# Fitting a helical minibinder to a DALR domain

How does a small protein hold on to a surface made largely of helices? Most backbone groups in a helix already hydrogen-bond to one another, so a binder has to work with the few that remain accessible and with a mix of oily, polar and charged side chains. That is the problem posed by this site on the DALR anticodon-binding domain-containing protein from a Treponema endosymbiont of Eucomonympha sp.

The target sequence, which may be one domain of the protein: KESLSFNGNTGPYLQYMGARISSVLRKAGGSAGGECAAERAAVLTHDAEWTLLKLLGGFPAAVEKAARDFDPSAVAGLLYDTAKAFAVFYRECPILNADGAELRTARLALAECTRTALRNGMSLILVPFLETM

The starting design, an 83-residue minibinder: MSEELKEVVEKAAEILEKGKDGDPADTLIALMKLKKEYVERAEKRGDHELAERIREAVKENMDQVIDVMFGPFKDLLELLKSR

In silico complex, binder last:
Amino acid sequence: KESLSFNGNTGPYLQYMGARISSVLRKAGGSAGGECAAERAAVLTHDAEWTLLKLLGGFPAAVEKAARDFDPSAVAGLLYDTAKAFAVFYRECPILNADGAELRTARLALAECTRTALRNGMSLILVPFLETM
Amino acid sequence: MSEELKEVVEKAAEILEKGKDGDPADTLIALMKLKKEYVERAEKRGDHELAERIREAVKENMDQVIDVMFGPFKDLLELLKSR
Repeated sequence: KESLSFNGNTGPYLQYMGARISSVLRKAGGSAGGECAAERAAVLTHDAEWTLLKLLGGFPAAVEKAARDFDPSAVAGLLYDTAKAFAVFYRECPILNADGAELRTARLALAECTRTALRNGMSLILVPFLETM
Repeated sequence: MSEELKEVVEKAAEILEKGKDGDPADTLIALMKLKKEYVERAEKRGDHELAERIREAVKENMDQVIDVMFGPFKDLLELLKSR
């Protein structure tokens, strides 16, 4: 069952992505990721950005289901998909060097939201979040 | 039976208070265990109405924890719902 059994590489992969996002946010001097997300999302038009946004949007329901069913397997799957989507986003959508301050701020907010989802989801499946590699 | 439901509500409030400075995942797990324990007790007695009321009461507390977990991007999630 996926709730307590992972592919041997999945936990380290999630930890790697968490540390990578943390590094990006440190380099930016820390962003206020919880502020005005709707305005920030308006400038996010890249397919990789929207794939990641849709996955993030699924986290509250996945967590609710895990709590209801006493089974974190939906969270584990979503974590893996989200980490993969972030990797694509990171490669295709420059964050710190985004074209314009508005896009940079929006991409930083997206990275912050991704870190939050990974941190909370990983805690539910007992995988420690690592701030540094 | 209001006594067991009252007990659940009181324990859930205590779990929320003890957990407010900690990891919200731990708080959520504690609420899940509380729900499971009391729902199972009620179901063993055939008191399905009490079991459902316990589920509803604890769900409210769990929803609060989930809101805390995703508070940093709540407005982004609202945008996605409206698309």

The binder meets the target with its second and third helices. In each round, a script mutates the running best and the variant is compared with it. All structures and outcomes here are computed by a structural model, so they are plausible predictions that no measurement has confirmed.

## Where the helices cross target residues 59 to 70

Round 1 makes K35Q in helix 2, where the binder's lysine only grazes target A67 and R68. The mutation is predicted to be advantageous and joins the running best. Q35 hydrogen-bonds to the backbone of both target residues, and binder E52 gains a salt bridge with target R68, although binder R55 also comes near that like charge. A neutral amide probably suits this spot because it can reach the backbone without placing a positive charge beside the arginine.

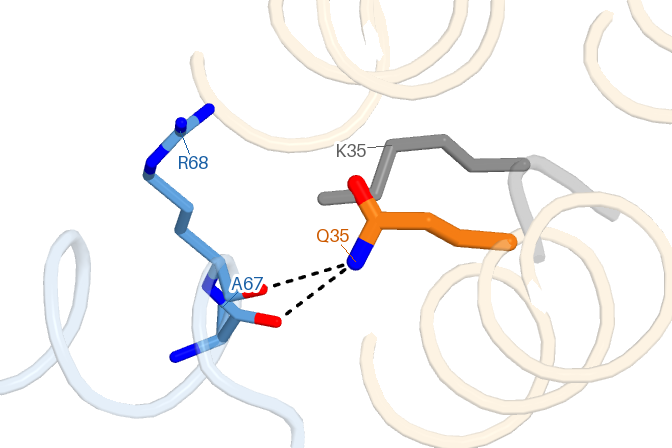
K35Q beside target A67 and R68, with the old side chain in gray, the new one in orange and target residues in blue. Only one of the repeated predictions is pictured each time, with dashes for its possible hydrogen bonds; only those that persist from model to model count as bonds in the text.

Round 2 tries K36Y/F70L. Both chains have an F70: binder K36 rests on the target's, while the binder's own lies against target F59, P60, V63 and N120. The pair is predicted to be severely damaging and is dropped. Y36 still meets target F70, but L70 keeps only target P60, and some of the new polar contacts from round 1 disappear. Leucine may be too small to replace the ring, though the tyrosine could share the blame.

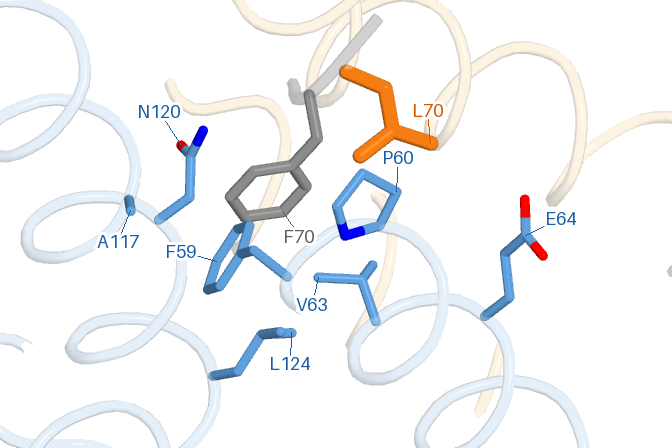
Binder F70L among target residues including F59, P60, V63 and N120.

Round 3 combines the same leucine with a different partner, M62W/F70L. Binder M62 sits against target A67. This variant is expected to be a much weaker binder, and the running best stands. The model cannot place it reliably on the target, so there are no new contacts to read. F70L is the common suspect in these two rounds, but neither tests it alone.

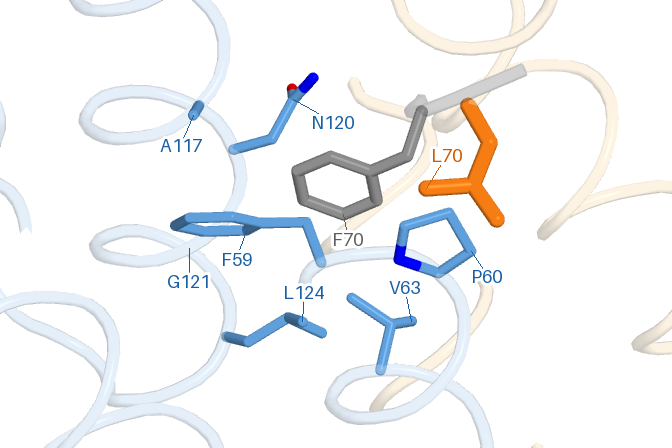
Binder F70L with nearby target residues, including F59, P60, V63 and L124.

Round 4 shortens an acidic side chain on helix 3 with E60D. The glutamate has no lasting contact with the target. The change is predicted to be harmless but brings no gain, and it is not kept. Aspartate finds no steady partner either, which likely explains the indifference despite a few shifted contacts elsewhere.

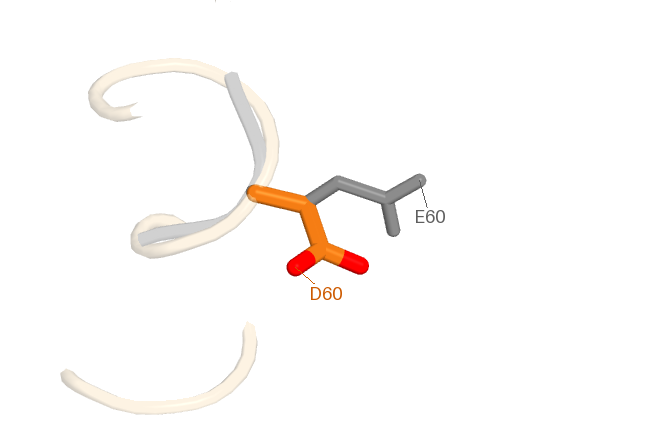
Binder E60D, with no target residue close enough to be drawn.

In round 5, M32V replaces a helix 2 methionine that spans target A67, F70 and P72. The result is expected to be a weaker binder, so methionine stays. V32 reaches only target A67, and binder Q35 loses its hydrogen bond to the backbone of target R68. Valine is hydrophobic too, but its short, branched shape apparently cannot cover the patch.

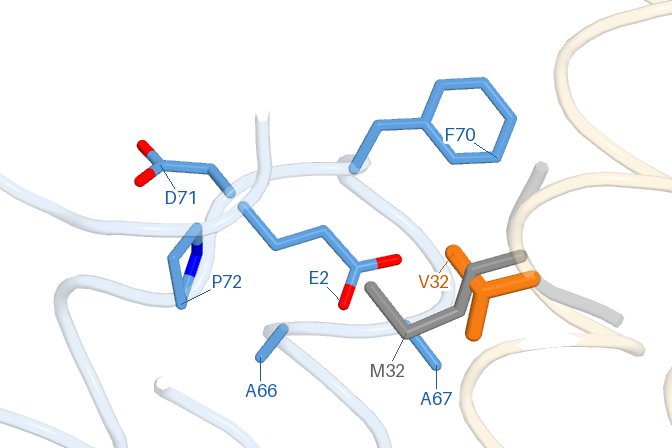
Binder M32V near target A66, A67, F70 and P72.

## Along the later turns of helix 3

Round 6 introduces L77R where the binder's leucine lies over target G57. Arginine is predicted to be tolerated, with no advantage, and the running best keeps leucine. R77 makes only glancing contact with the glycine, suggesting that close packing at this one spot contributes little.

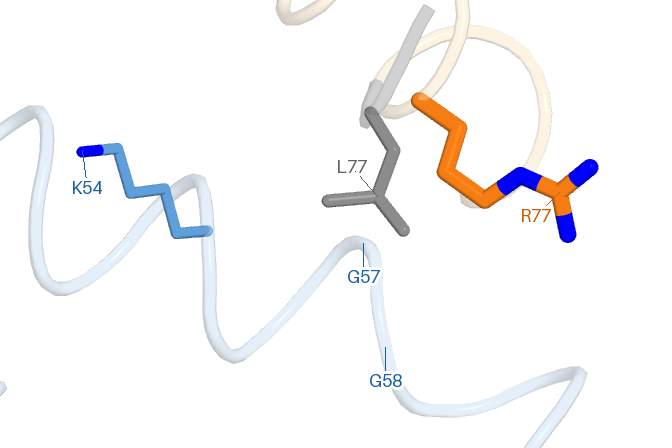
Binder L77R beside target K54, G57 and G58.

Round 7 makes D63L/F73M. Binder D63 sits near the like charge of target E64, and binder F73 covers target L56, F59, P60, C113, T116 and A117. Together the mutations are predicted to be helpful, and both are carried forward. L63 now leans on target E64, while M73 retains the ring's partners except target F59 and P60. Binder I66 picks up target P60. Relief of charge repulsion is an appealing explanation, but the flexible methionine may also let the helix settle, and the two effects cannot be separated.

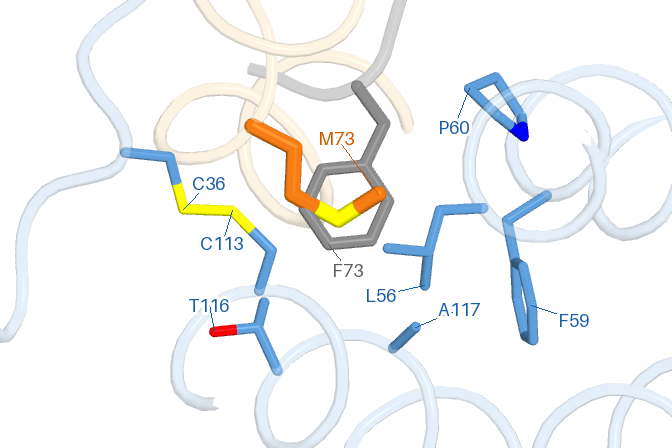
Binder F73M among target L56, F59, P60, C113, T116 and A117.

Round 8 tests M69S. The binder's methionine touches target N120 and L124, and its backbone hydrogen-bonds to that asparagine. This single mutation is predicted to be very harmful and is discarded. S69 preserves both the hydrogen bond and the contact with target N120, but it no longer reaches target L124. The loss therefore probably comes from removing a long nonpolar side chain, perhaps compounded by serine's lower tendency to form helices.

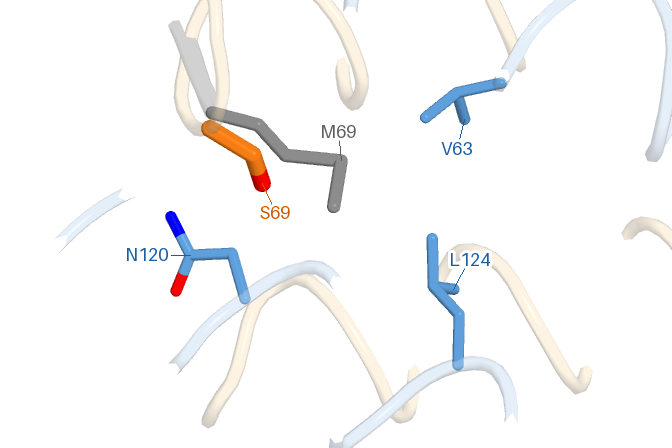
Binder M69S with target V63, N120 and L124.

## Around target R68 and A38

Round 9 brings K44A/R55K. Binder K44 has no regular partner on the target, and binder R55 just brushes target R68. The variant is expected to be neither a stronger nor a weaker binder and is set aside. A44 and K55 are as uninvolved as their predecessors, which fits the outcome, although binder K59 moves near the positive charge of target R68.

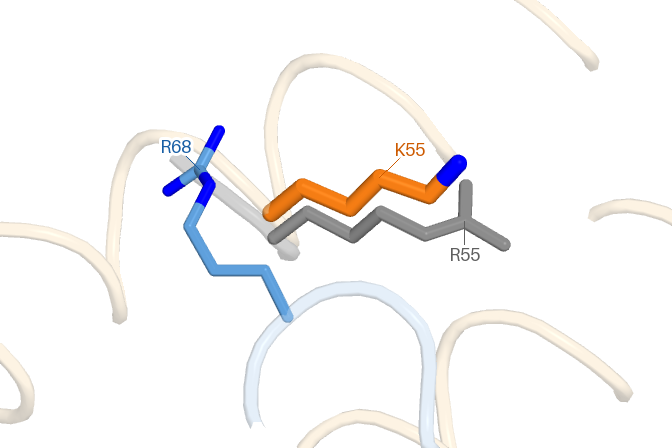
Binder R55K next to target R68.

Round 10 tries R55K/D75G, revisiting the arginine that brushes target R68 and removing a binder aspartate that rests on target A38. This design is expected to be a stronger binder and becomes the running best. G75 forms a backbone-to-backbone hydrogen bond with target A38. K55 still hardly meets target R68, but binder K59 and M62 now lie against it.

Since R55K brings no gain alongside K44A, D75G is the likelier contributor, though it is never tested alone. Glycine usually costs a helix some stability, but here its lack of a side chain may let the two backbones approach.

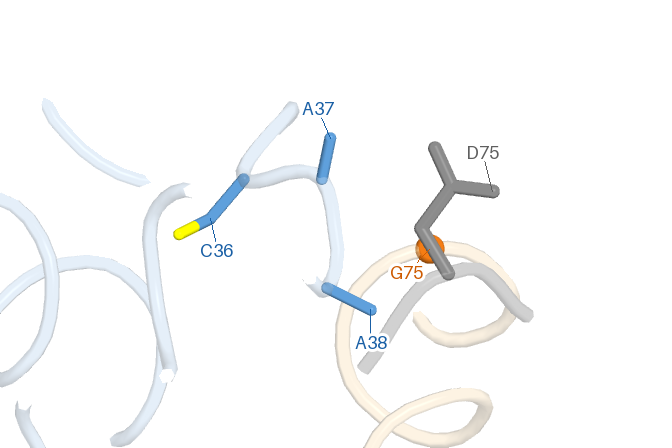
Binder D75G beside target C36, A37 and A38.

Round 11 makes E56D at a binder glutamate that forms a salt bridge with target R68. The shorter acid is predicted to be tolerated, without improvement, and is not adopted. D56 keeps the bridge, and binder E52 adds another as K59 and M62 withdraw. The target's flexible arginine seems able to accept several arrangements about equally well.

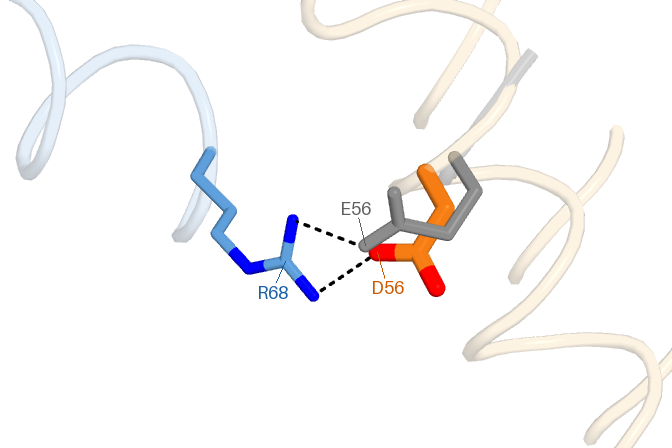
Binder E56D with target R68.

## The flanks of helix 2 and the length of helix 3

Round 12 pairs K33L/L77N. Binder K33 skims target F70, while binder L77 now contacts target L56 and G57. The combination is predicted to be damaging and is left behind. L33 settles on target F70, and N77 hydrogen-bonds to the backbone of target G57 but gives up the leucine's packing. Binder L28 also loses target A67, and binder M32 loses target P72. Those losses may outweigh the gains, and either mutation could be responsible.

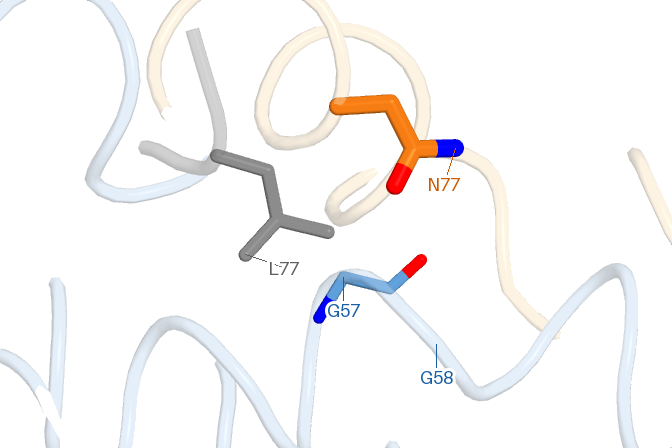
Binder L77N near target G57 and G58, with the old binder laid onto the new pose.

Round 13 enlarges two side chains with A25V/L79F. Binder A25 lightly touches target N120, S123 and L124, and binder L79 nestles against target A41, L44, W50 and L53. The extra bulk is predicted to be harmless but no help, so nothing is carried forward. V25 meets its neighbors more fully, and F79 lies on target A38, A41, A42 and W50. Meanwhile, binder L28 and I29 lose target L124, and the hydrogen bond from binder G75 disappears. The changes plausibly cancel out.

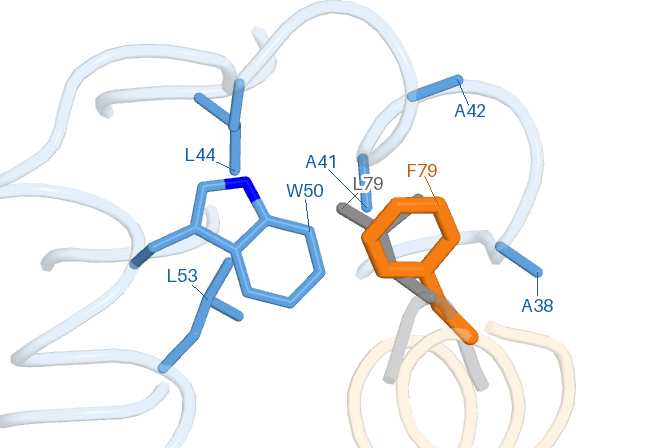
Binder L79F among target A38, A41, A42, L44, W50 and L53.

In round 14, I29K puts a charge where the binder's isoleucine touches target L124. Predicted binding is about the same, and isoleucine remains. K29 keeps that contact, presumably through its hydrocarbon stem, and hydrogen-bonds to the side chain and backbone of target S123. Binder G75 again loses its bond to target A38. That loss, or competition from water, may offset the new bonds.

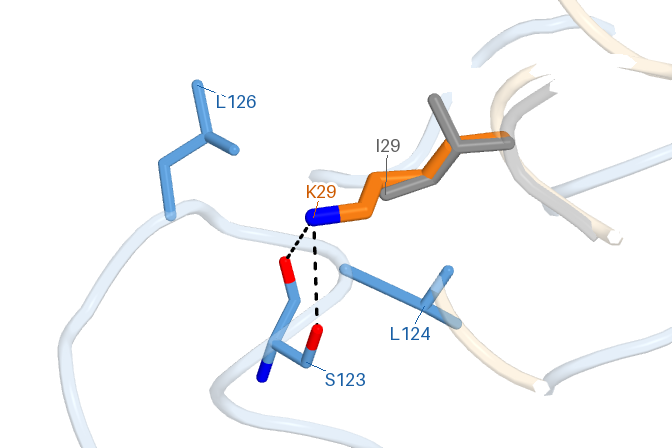
Binder I29K beside target S123, L124 and L126.

Round 15 makes I66M/E78H. Binder I66 fits against target P60, V63 and E64, whereas binder E78 scarcely reaches target A38. The variant is expected to be a weaker binder and is dropped. M66 loses target P60, H78 has no stable contact, and binder L63 comes away from target E64. Isoleucine's branched shape may fit this stretch better, though an effect of the histidine cannot be excluded.

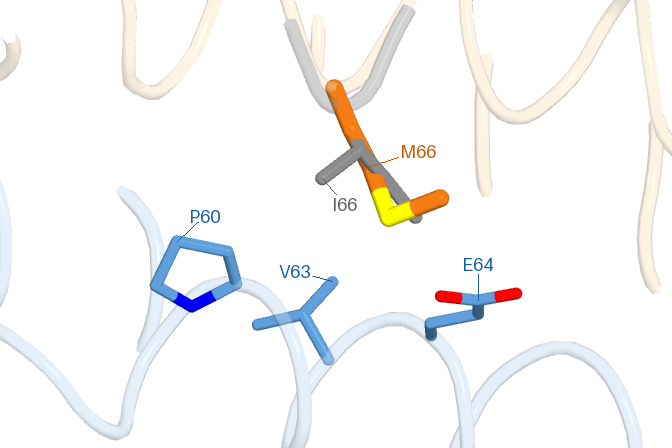
Binder I66M with target P60, V63 and E64.

Round 16 tests K55Q/L76F. Binder K55 is at the fringe of target R68, and binder L76 sits among target L53, L110 and C113. These mutations are predicted to be harmful together, and neither is kept. Q55 hydrogen-bonds to the backbone of target R68, while F76 adds target C36, A41 and A109 to the leucine's partners. However, binder M62, M73 and G75 lose their links to target R68, T116 and A38, respectively. The larger ring may displace the helix, but the contacts do not settle the cause.

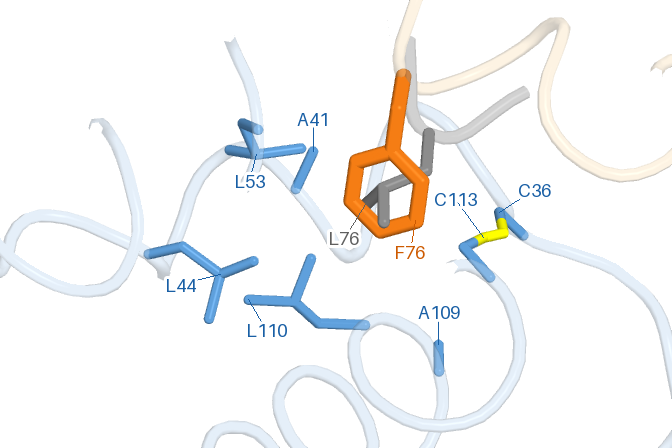
Binder L76F among target C36, A41, L53, A109, L110 and C113.

Round 17 tries K33T/L80R. Binder K33 only skims target F70, while binder L80 lies along target W50, L53 and K54. The pair is predicted to be damaging, leaving the running best unchanged. T33 remains marginal, and R80 leaves the leucine's patch for target G57. Binder G75 also loses its hydrogen bond. Lost hydrophobic packing at position 80 is the likelier cause, though the threonine's effect is not separated from it.

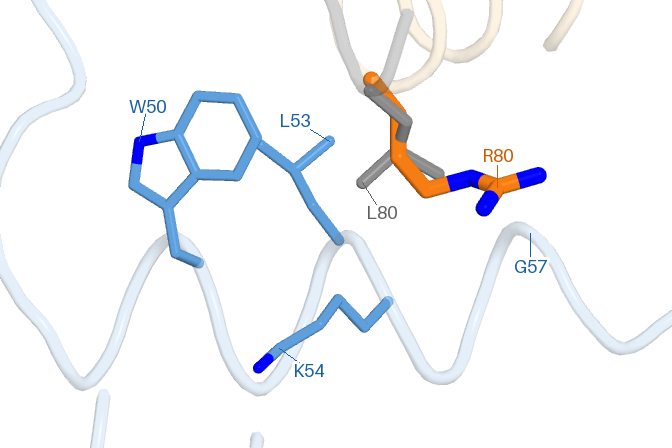
Binder L80R near target W50, L53, K54 and G57.

## The interface as a whole

The best design overall comes from round 10. It carries K35Q/R55K/D63L/F73M/D75G and is expected to be a much stronger binder than the starting design.

Its sequence: MSEELKEVVEKAAEILEKGKDGDPADTLIALMKLQKEYVERAEKRGDHELAERIKEAVKENMLQVIDVMFGPMKGLLELLKSR

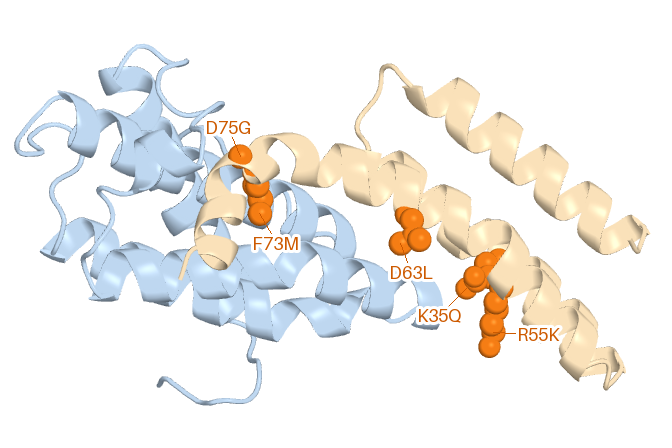
The final complex, with the target in pale blue, the binder in pale orange and side chains that differ from the start as orange spheres.

The predictions favor a long hydrophobic face with closely matched side-chain shapes. The clearest evidence is for long nonpolar residues at binder M32 and M69, where single mutations to shorter ones weaken predicted binding. Paired mutations suggest, less firmly, keeping a branched isoleucine at binder position 66, an aromatic ring at 70 and leucines at 76 and 80. Binder L63 and M73 are favored as a pair, which also removes an acid from beside target E64.

Around that face, the model favors a neutral hydrogen-bonding amide at binder position 35 and probably glycine at 75, both near accessible target backbone. The glycine's hydrogen bond can vanish without a net penalty, so it may not be the whole benefit. Either acid at binder position 56 can pair with target R68, and binder positions 25, 29, 60 and 79 accept the substitutions tried, as does 77 with arginine.

The predictions argue against shortening the central hydrophobic side chains or trading their packing for polar groups. They also discourage adding bulk or hydrogen bonds for their own sake, since a new contact on this target often comes at the expense of one the binder already has.